# Designing a minibinder against a Bacillus DUF4429 domain-containing protein

Target sequence: MKSVKLVTGKLTVDNEKVTIKPNMINRLLGKRTIDIYFEDITKVDVRKPSLFTRGVISFKFTPRTGYKKGKIGLASQDNSLIFKKKHRKFIAEVVSTIGK

Starting binder sequence: SEKMMRKAINIAKELVDEYMKEYKDYEAAATALTKKVYEKYVEQNPGLSKKEKKKLKKIAKPVSYQLVDRVRLKRYLRKKSSSSSDEDEDDN

In silico complex, binder last:
């Protein structure tokens, strides 16, 4: 199990799922902690950070029971995190662990 | 505290889109927004103590930077959605 604090929240990866825990500012903006099991992930999108842009990791997944269509299908912000250059190694490990 | 952060967030939410239009450099937008959030908060809450003003300075920057990051993320995700729809996209 590995957990790293990124720009917009904490990303935790274990043997079977990722957990996205928003930071305090994003919790006050209405974001909630979510768990995304690897078996539900259909795609992991990564935008690489550069000198002038921050990275983005997004987990496309099939929602489990309890998610409303408008919230999950269009609420990609809940399943996305912004990260910096210094997080590149961790992000690469996450992508490798998920296997895509 | 949480109350101060909520007020700062509300101010930043009201202003962030204007600042993101005015500045092409996101760092410049976030810096300018930080100053404006502080100024607006003080204007709306006269009588802040020195301790409260210090705390506000510590809050205004991360709030503003994260609101700017939120807009950037929205723009990125909207662009990706358009690309995946197989549309011939222009720079509009």
């Amino acid at each position: 199990m590995k957990s790293v604090k990124l720009v917009t929240g904490k990303l935790t990866v274990d043997n079977e799922k990722v957990t996205i825990k928003p930071n305090m500012i994003n919790r006050l903006l209405g974001k909630r902690t979510i768990d995304i099991y690897f078996e539900d992930i259909t795609k992991v999108d990564v935008r690489k950070p550069s000198l002038f842009t921050r990275g983005v990791i997004s987990f496309k997944f099939t929602p489990r029971t309890g998610y409303k269509k408008g919230k999950i299908g269009l609420a990609s912000q809940d399943n996305s995190l912004i990260f910096k250059k210094k997080h590149r190694k961790f992000i690469a490990e996450v992508v490798s662990t998920i296997g895509k | 505290s949480e109350k101060m952060m909520r007020k700062a967030i509300n101010i930043a939410k009201e202003l962030v889109d204007e600042y993101m239009k005015e500045y092409k450099d996101y760092e410049a937008a976030a810096t300018a927004l930080t100053k404006k959030v502080y100024e607006k908060y003080v204007e709306q809450n006269p009588g802040l103590s020195k301790k409260e003003k210090k705390k506000l300075k510590k809050i205004a920057k991360p709030v503003s930077y994260q609101l700017v990051d939120r807009v950037r993320l929205k723009r990125y995700l909207r662009k990706k959605s358009s690309s995946s729809s197989d549309e011939d996209e222009d720079d509009n």

All structures and effects on binding described here were computed from models of the interface, and none was measured.

## Helix 1 and the binding face of helix 3

Round 1 combined E2S and L73Y. Applied to the starting binder, the pair was predicted to be detrimental to binding. Binder Glu2, in helix 1, had rested against target Leu28, while binder Leu73, in helix 3, had packed against target Val56, Gln77 and Ser80. The variant could not be placed reliably, so its contacts were unknown. Serine may have been too short or tyrosine too bulky. The starting design remained the incumbent.

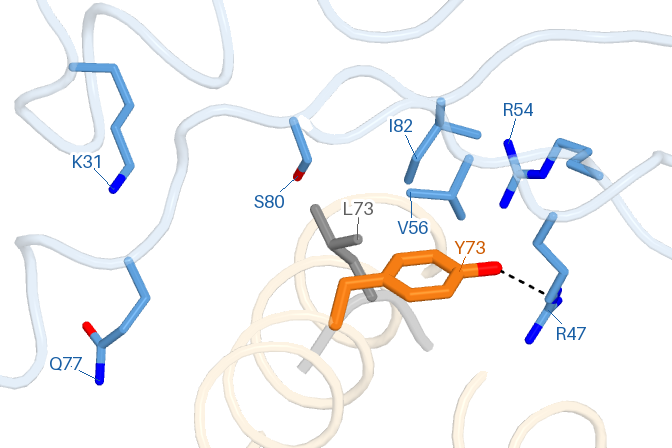
L73Y is shown with target Val56, Gln77 and Ser80 among its surroundings, the old side chain in gray, the new one in orange and target residues in blue. The close-ups each come from a single predicted structure, whose polar contacts are dashed; the text goes by what most predictions agree on, which may be fewer bonds.

In round 2, the sequence containing E2D, Q66K and Y76A was predicted to bind far more loosely and was discarded. Along helix 3, binder Gln66 had hydrogen-bonded to target Asn23 and Asn26 and touched Ile25, and binder Tyr76 had covered target Arg47 and Val56. No dependable model emerged. Lysine cannot accept hydrogen bonds as an amide does, alanine lacks the ring, and aspartate shortens the reach toward target Leu28, so all three were plausible causes.

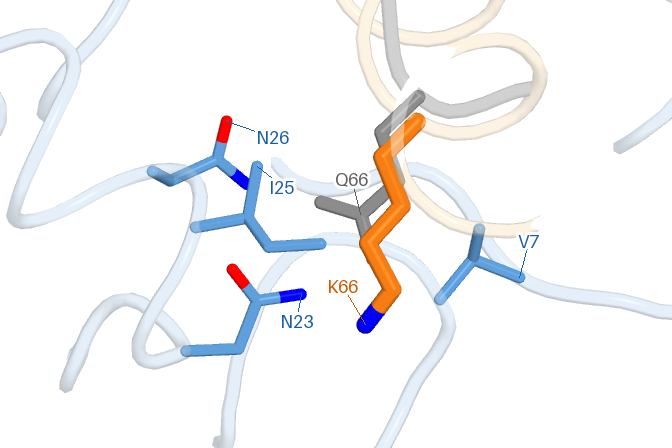
Q66K is shown with target Val7, Asn23, Ile25 and Asn26.

In round 3, the R6Y and K13W variant was compared with the incumbent, and its predicted binding was judged worse. Binder Arg6 and Lys13, both in helix 1, had only grazed target Leu28 and Leu29, respectively. Aromatic rings might have suited those leucines, but the binding geometry became uncertain and the old contacts did not explain why. Neither mutation was kept.

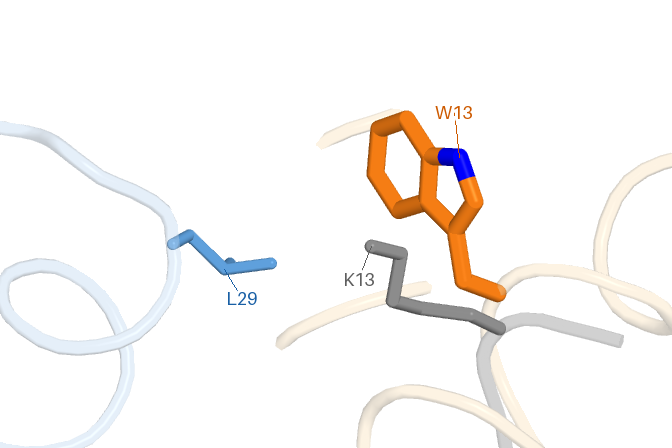
K13W is shown with target Leu29.

Round 4 introduced Y76Q and L77N, and the complex was predicted to hold together less tightly than the incumbent's. Binder Tyr76 had lain over target Arg47 and Val56, and its helix 3 neighbour Leu77 against target Ser76 and Gln77. The variant found no reliable position and was dropped. Polar amides probably replaced this nonpolar surface poorly, even beside polar target residues.

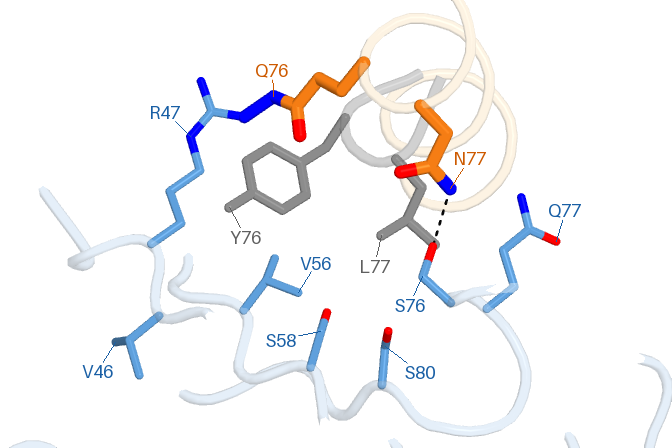
L77N and Y76Q are shown with target residues including Arg47, Val56, Ser76 and Gln77.

## The edges of the interface

In round 5, R6K, V63I and K74R together were predicted to be neutral for binding, so the incumbent stayed. Binder Lys6 packed against target Leu28 more fully than arginine had, and binder Ile63, in helix 3, kept valine's contact with target Ile25. Binder Arg74 only brushed target Gln77, where lysine had packed, and binder Asp69 lost its packing against target Arg54. These conservative substitutions apparently traded small gains for small losses.

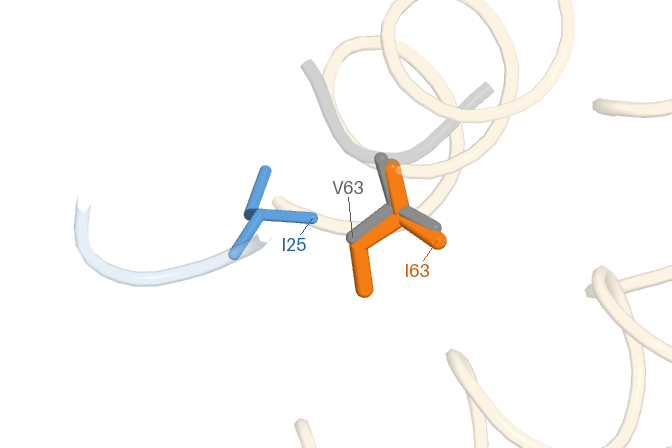
V63I is shown with target Ile25.

In round 6, the sequence containing E2F and L77Q was expected to bind more loosely and was set aside. Binder Glu2 had touched target Leu28, and binder Leu77 had touched target Ser76 and Gln77, but the new contacts could not be modelled confidently. As in round 4, an amide at 77 accompanied a loss, although the ring at position 2 could also have been responsible.

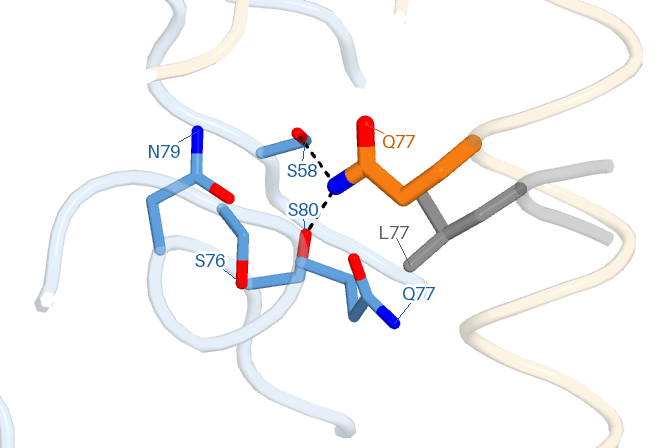
L77Q is shown with target residues including Ser76, Gln77 and Ser80.

In round 7, the R6Q and R72V variant was judged equivalent to the incumbent in predicted binding and was not adopted. Binder Gln6 skimmed target Leu28 just as arginine had. Binder Arg72, in helix 3, had sat near the like charges of target Arg47 and Arg54, whereas valine made no lasting contact. Binder Ile9 also gained packing against target Ile25. Removing the apparent repulsion brought no net benefit, perhaps because exposed arginines can bend away from one another.

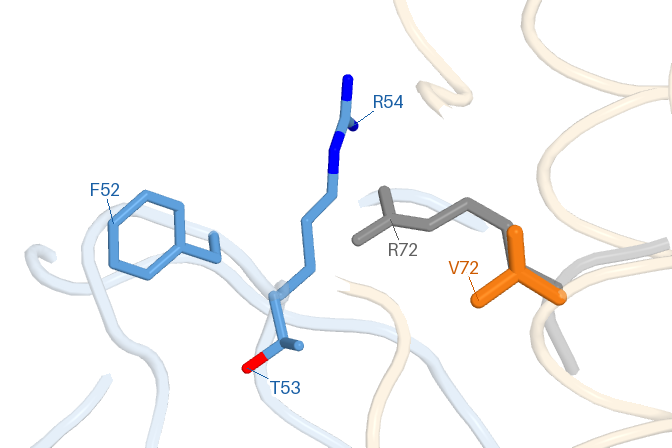
R72V is shown with target Phe52, Thr53 and Arg54.

Round 8 paired K74R with K80N, and the complex was computed to be about as tight as the incumbent's, which was retained. Binder Arg74 again made only glancing contact with target Gln77. Binder Lys80, late in helix 3, had packed against target Asp45 and formed a salt bridge with it, and asparagine did neither. That bridge was probably worth little, as is common for charge pairs exposed to water.

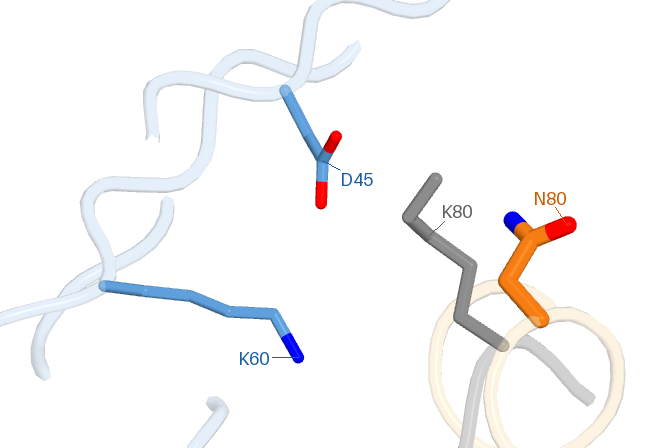
K80N is shown with target Asp45 and Lys60.

In round 9, the combination of E2F, M5K and Q66F was predicted to be detrimental and was rejected. Binder Glu2 had met target Leu28, and binder Met5, one turn along helix 1, had packed against target Met24 and Leu28. No trustworthy arrangement was found for the variant. Lysine may have brought charge into that hydrophobic patch, and phenylalanine could not supply binder Gln66's hydrogen bonds to target Asn23 and Asn26.

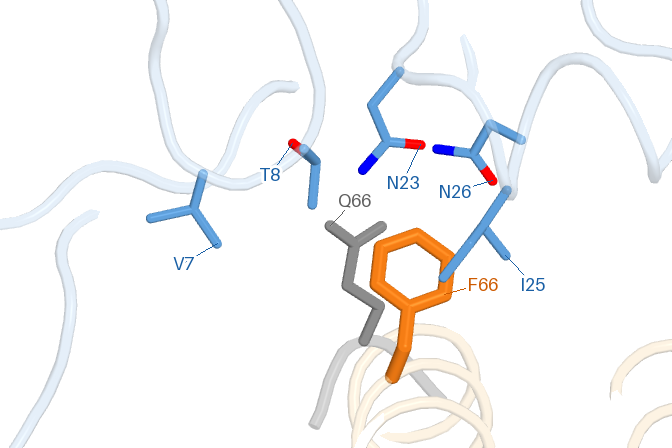
Q66F is shown with target residues including Asn23, Ile25 and Asn26.

## Helix 3 and the C-terminal tail

In round 10, the sequence containing D69Q and D91F was predicted to bind more tightly, and it became the incumbent. In helix 3, binder Gln69 kept aspartate's packing against target Ile82 but gave up its contact and salt bridge with target Arg54. In the tail, binder Asp91 had made no persistent contact, whereas Phe91 lay against target Arg47 and Val56. Binder Ile9 gained contact with target Ile25, and binder Arg70 gained a backbone hydrogen bond with target Gln77. Either the new ring or the removal of charge beside an isoleucine could have helped.

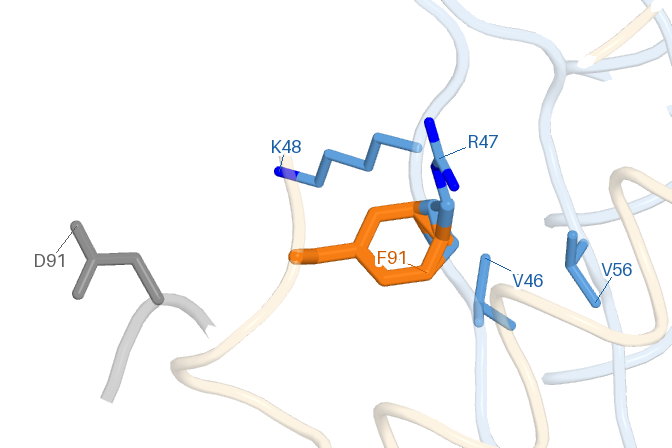
D91F is shown with target Val46, Arg47, Lys48 and Val56, the old binder overlaid on the new pose.

In round 11, the L73F, F91Q and N92D variant was judged worse in predicted binding and was not kept. Binder Phe73 retained leucine's contacts with target Val56 and Ser80 and reached Ser58, but lost Gln77 and Ile82. Binder Gln91 left the target, and Asp92 lost asparagine's faint contact with target Thr53. The binder shifted, gaining a hydrogen bond from its Arg70 to target Asn26 but losing those with target Val7 and Gln77, along with its Tyr76 contact on target Val56. The ring at 73 may have forced this movement.

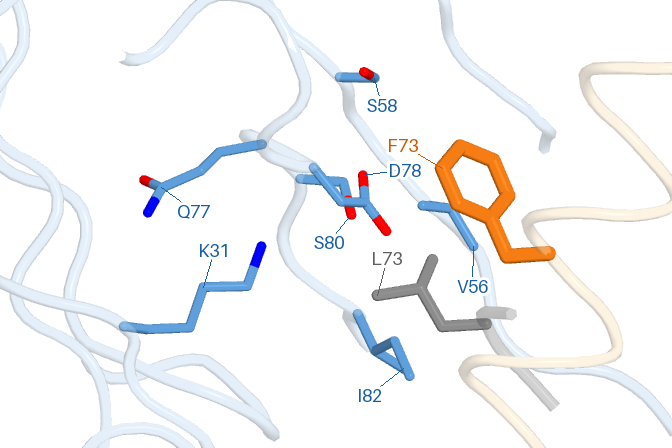
L73F is shown with target residues including Val56, Ser58, Gln77, Ser80 and Ile82.

Round 12 tested Q66N with E89I, and the complex was predicted to be about as tight as the incumbent's, so neither was carried forward. Binder Gln66 had hydrogen-bonded to target Asn23, Asn26 and the backbone of Val7. The shorter asparagine kept only the packing against target Ile25, while binder position 89, in the tail, stayed clear of the target. The lost bonds thus had no evident cost here.

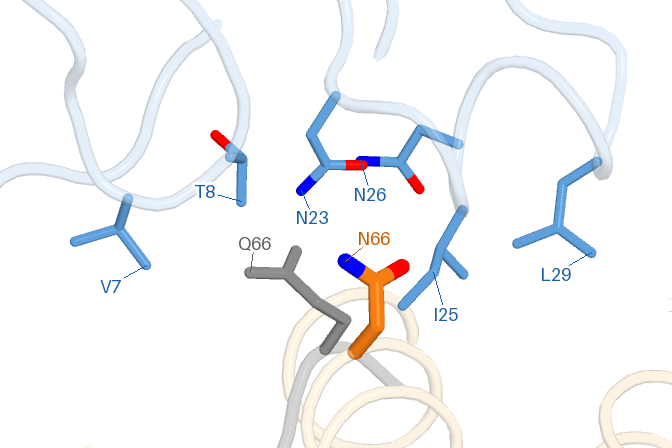
Q66N is shown with target residues including Val7, Asn23, Ile25 and Asn26.

In round 13, K13W with F91Q was predicted to be detrimental to binding, and the incumbent stood. Binder Lys13 by now packed against target Leu29, but tryptophan made no stable contact. Binder Gln91 again failed to replace the ring on target Arg47 and Val56. Both mutations removed packing, and each had appeared in an earlier loss, so neither could be singled out.

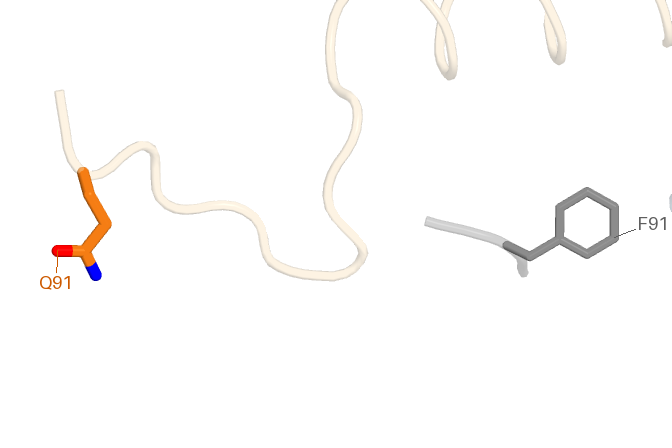
F91Q is shown with the old binder overlaid on the new pose and no target residue near enough to draw.

In round 14, the sequence containing Q66N, R70S and F91D was predicted to bind more loosely and was discarded. Binder Asn66 kept only target Ile25 and Asn26 as partners. In helix 3, binder Ser70 gave up arginine's packing against target Leu29, but touched target Leu74, hydrogen-bonded to target Asn26 and kept the backbone bond with target Gln77. Binder Asp91 was disengaged, and binder Val63 and Leu77 lost target Ile25 and Ser76, respectively. The new polar contact apparently did not repay the lost packing.

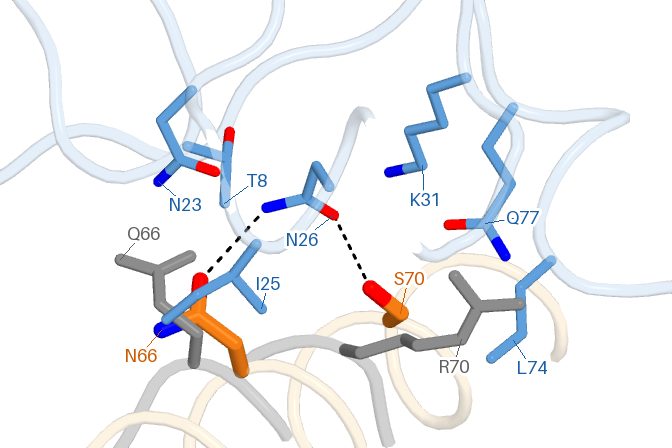
Q66N and R70S are shown with target residues including Asn23, Ile25, Asn26, Leu74 and Gln77.

## Helix 3 against the target's strands

In round 15, the Q69L, L73R and S85G variant was judged worse than the incumbent in predicted binding and was dropped. Binder Leu69 packed against target Ile82 as glutamine had, and tail position 85 stayed out of contact. Binder Arg73 exchanged leucine's broad packing for hydrogen bonds to target Ser58 and Ser80. The binder moved, losing its hydrogen bonds with target Val7 and Gln77 and its Tyr76 contact with target Arg47. A long, charged side chain probably fitted poorly at 73.

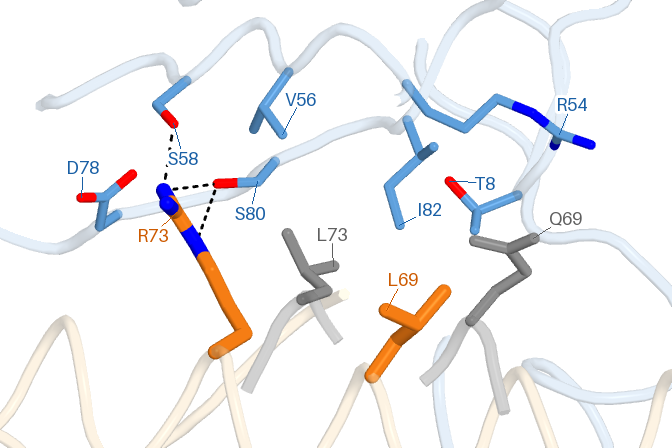
L73R and Q69L are shown with target residues including Val56, Ser58, Ser80 and Ile82.

Round 16 combined K74F, L77A and E87A, and the complex was predicted to be far weaker than the incumbent's. The variant had no reliable placement and was rejected. Binder Lys74 had only brushed target Gln77, and Glu87 in the binder's tail had no regular partner. Binder Leu77 had packed against target Ser76 and Gln77, making its truncation the likeliest cause, though not a proven one.

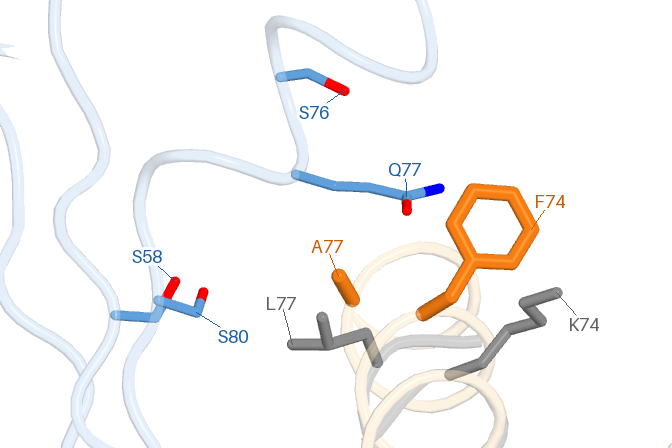
L77A and K74F are shown with target Ser58, Ser76, Gln77 and Ser80.

In round 17, Q69L, K80L and N92D together were predicted to be strongly beneficial, and this variant became the incumbent. Binder Leu69 offered target Ile82 a fully nonpolar partner in place of glutamine. Binder Lys80 had no longer been making steady contact, whereas Leu80 packed against target Asp45. Binder Asp92 lost the slight contact with target Thr53. Binder Leu77 also reached target Ser80, while binder Arg70's backbone bond with target Gln77 disappeared. Better packing along helix 3 was a reasonable explanation, but no mutation was isolated, and Q69L and N92D had each appeared in a weaker variant.

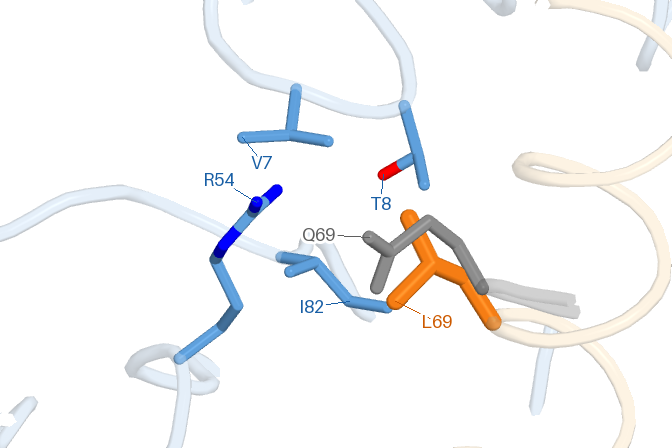
Q69L is shown with target Val7, Thr8, Arg54 and Ile82.

In round 18, the sequence containing I59L, Q66N and D90K was predicted to bind more loosely and was not kept. Neither binder position 59, in helix 3, nor 90, in the tail, held a contact before or after. Binder Asn66 retained target Asn23, Ile25 and Asn26 but lost the bond to the Val7 backbone, and binder Leu77 lost target Ser80. These losses may have mattered, although round 12 had tolerated Q66N.

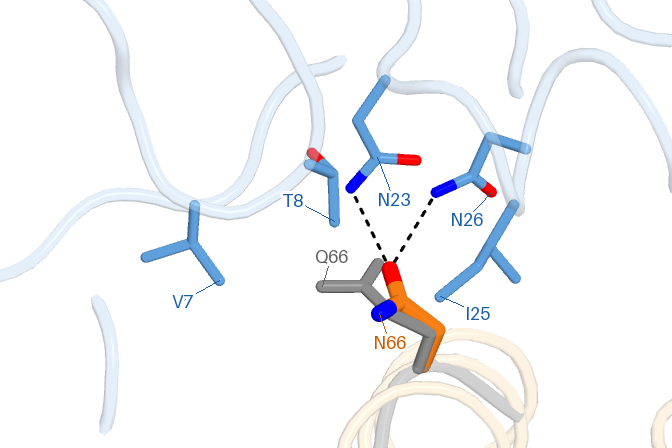
Q66N is shown with target residues including Val7, Asn23, Ile25 and Asn26.

## The whole complex

The best design was the round 17 variant, which carried D69L, K80L, D91F and N92D relative to the start. It was predicted to bind far better than the starting binder, and its interface was modelled with confidence.

Final binder sequence: SEKMMRKAINIAKELVDEYMKEYKDYEAAATALTKKVYEKYVEQNPGLSKKEKKKLKKIAKPVSYQLVLRVRLKRYLRKLSSSSSDEDEDFD

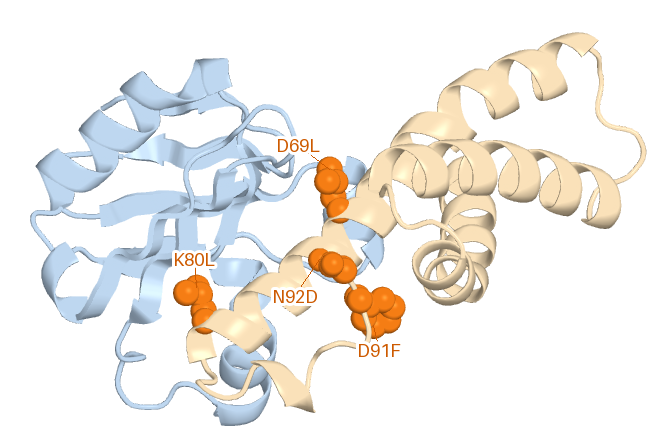
The final complex is shown with the target in pale blue, the binder in pale orange and side chains that differ from the start as orange spheres.

## What this target wants from a binder

The predictions favored packing against two regions of the target. Its helical patch of Met24, Ile25, Leu28 and Leu29 was covered by binder Met5, Ile9, Val63 and Leu67, helped by the long side chains of binder Glu2, Arg6, Lys13 and Arg70. Next to this patch, binder Gln66 had the length and amide chemistry to reach target Asn23, Asn26 and the Val7 backbone.

Across the target's strands and its Ser76 and Gln77, the predictions favored leucines at binder positions 69, 73, 77 and 80, with tyrosine at 76 over target Arg47 and Val56. Phenylalanine at binder position 91 was also favored, since every variant that removed it fared worse. Its role was less certain, because it was not among the steady contacts of the final model.

The predictions disfavored aromatic or charged residues at binder position 73, small or amide side chains at 76 and 77, tryptophan at 13, lysine or phenylalanine at 66, and each replacement tried for Glu2. All were tested alongside other mutations, so these lessons were inferences. Charge pairing seemed to matter less than fit, as the best design had neither starting salt bridge and still held binder Arg72 near target Arg47.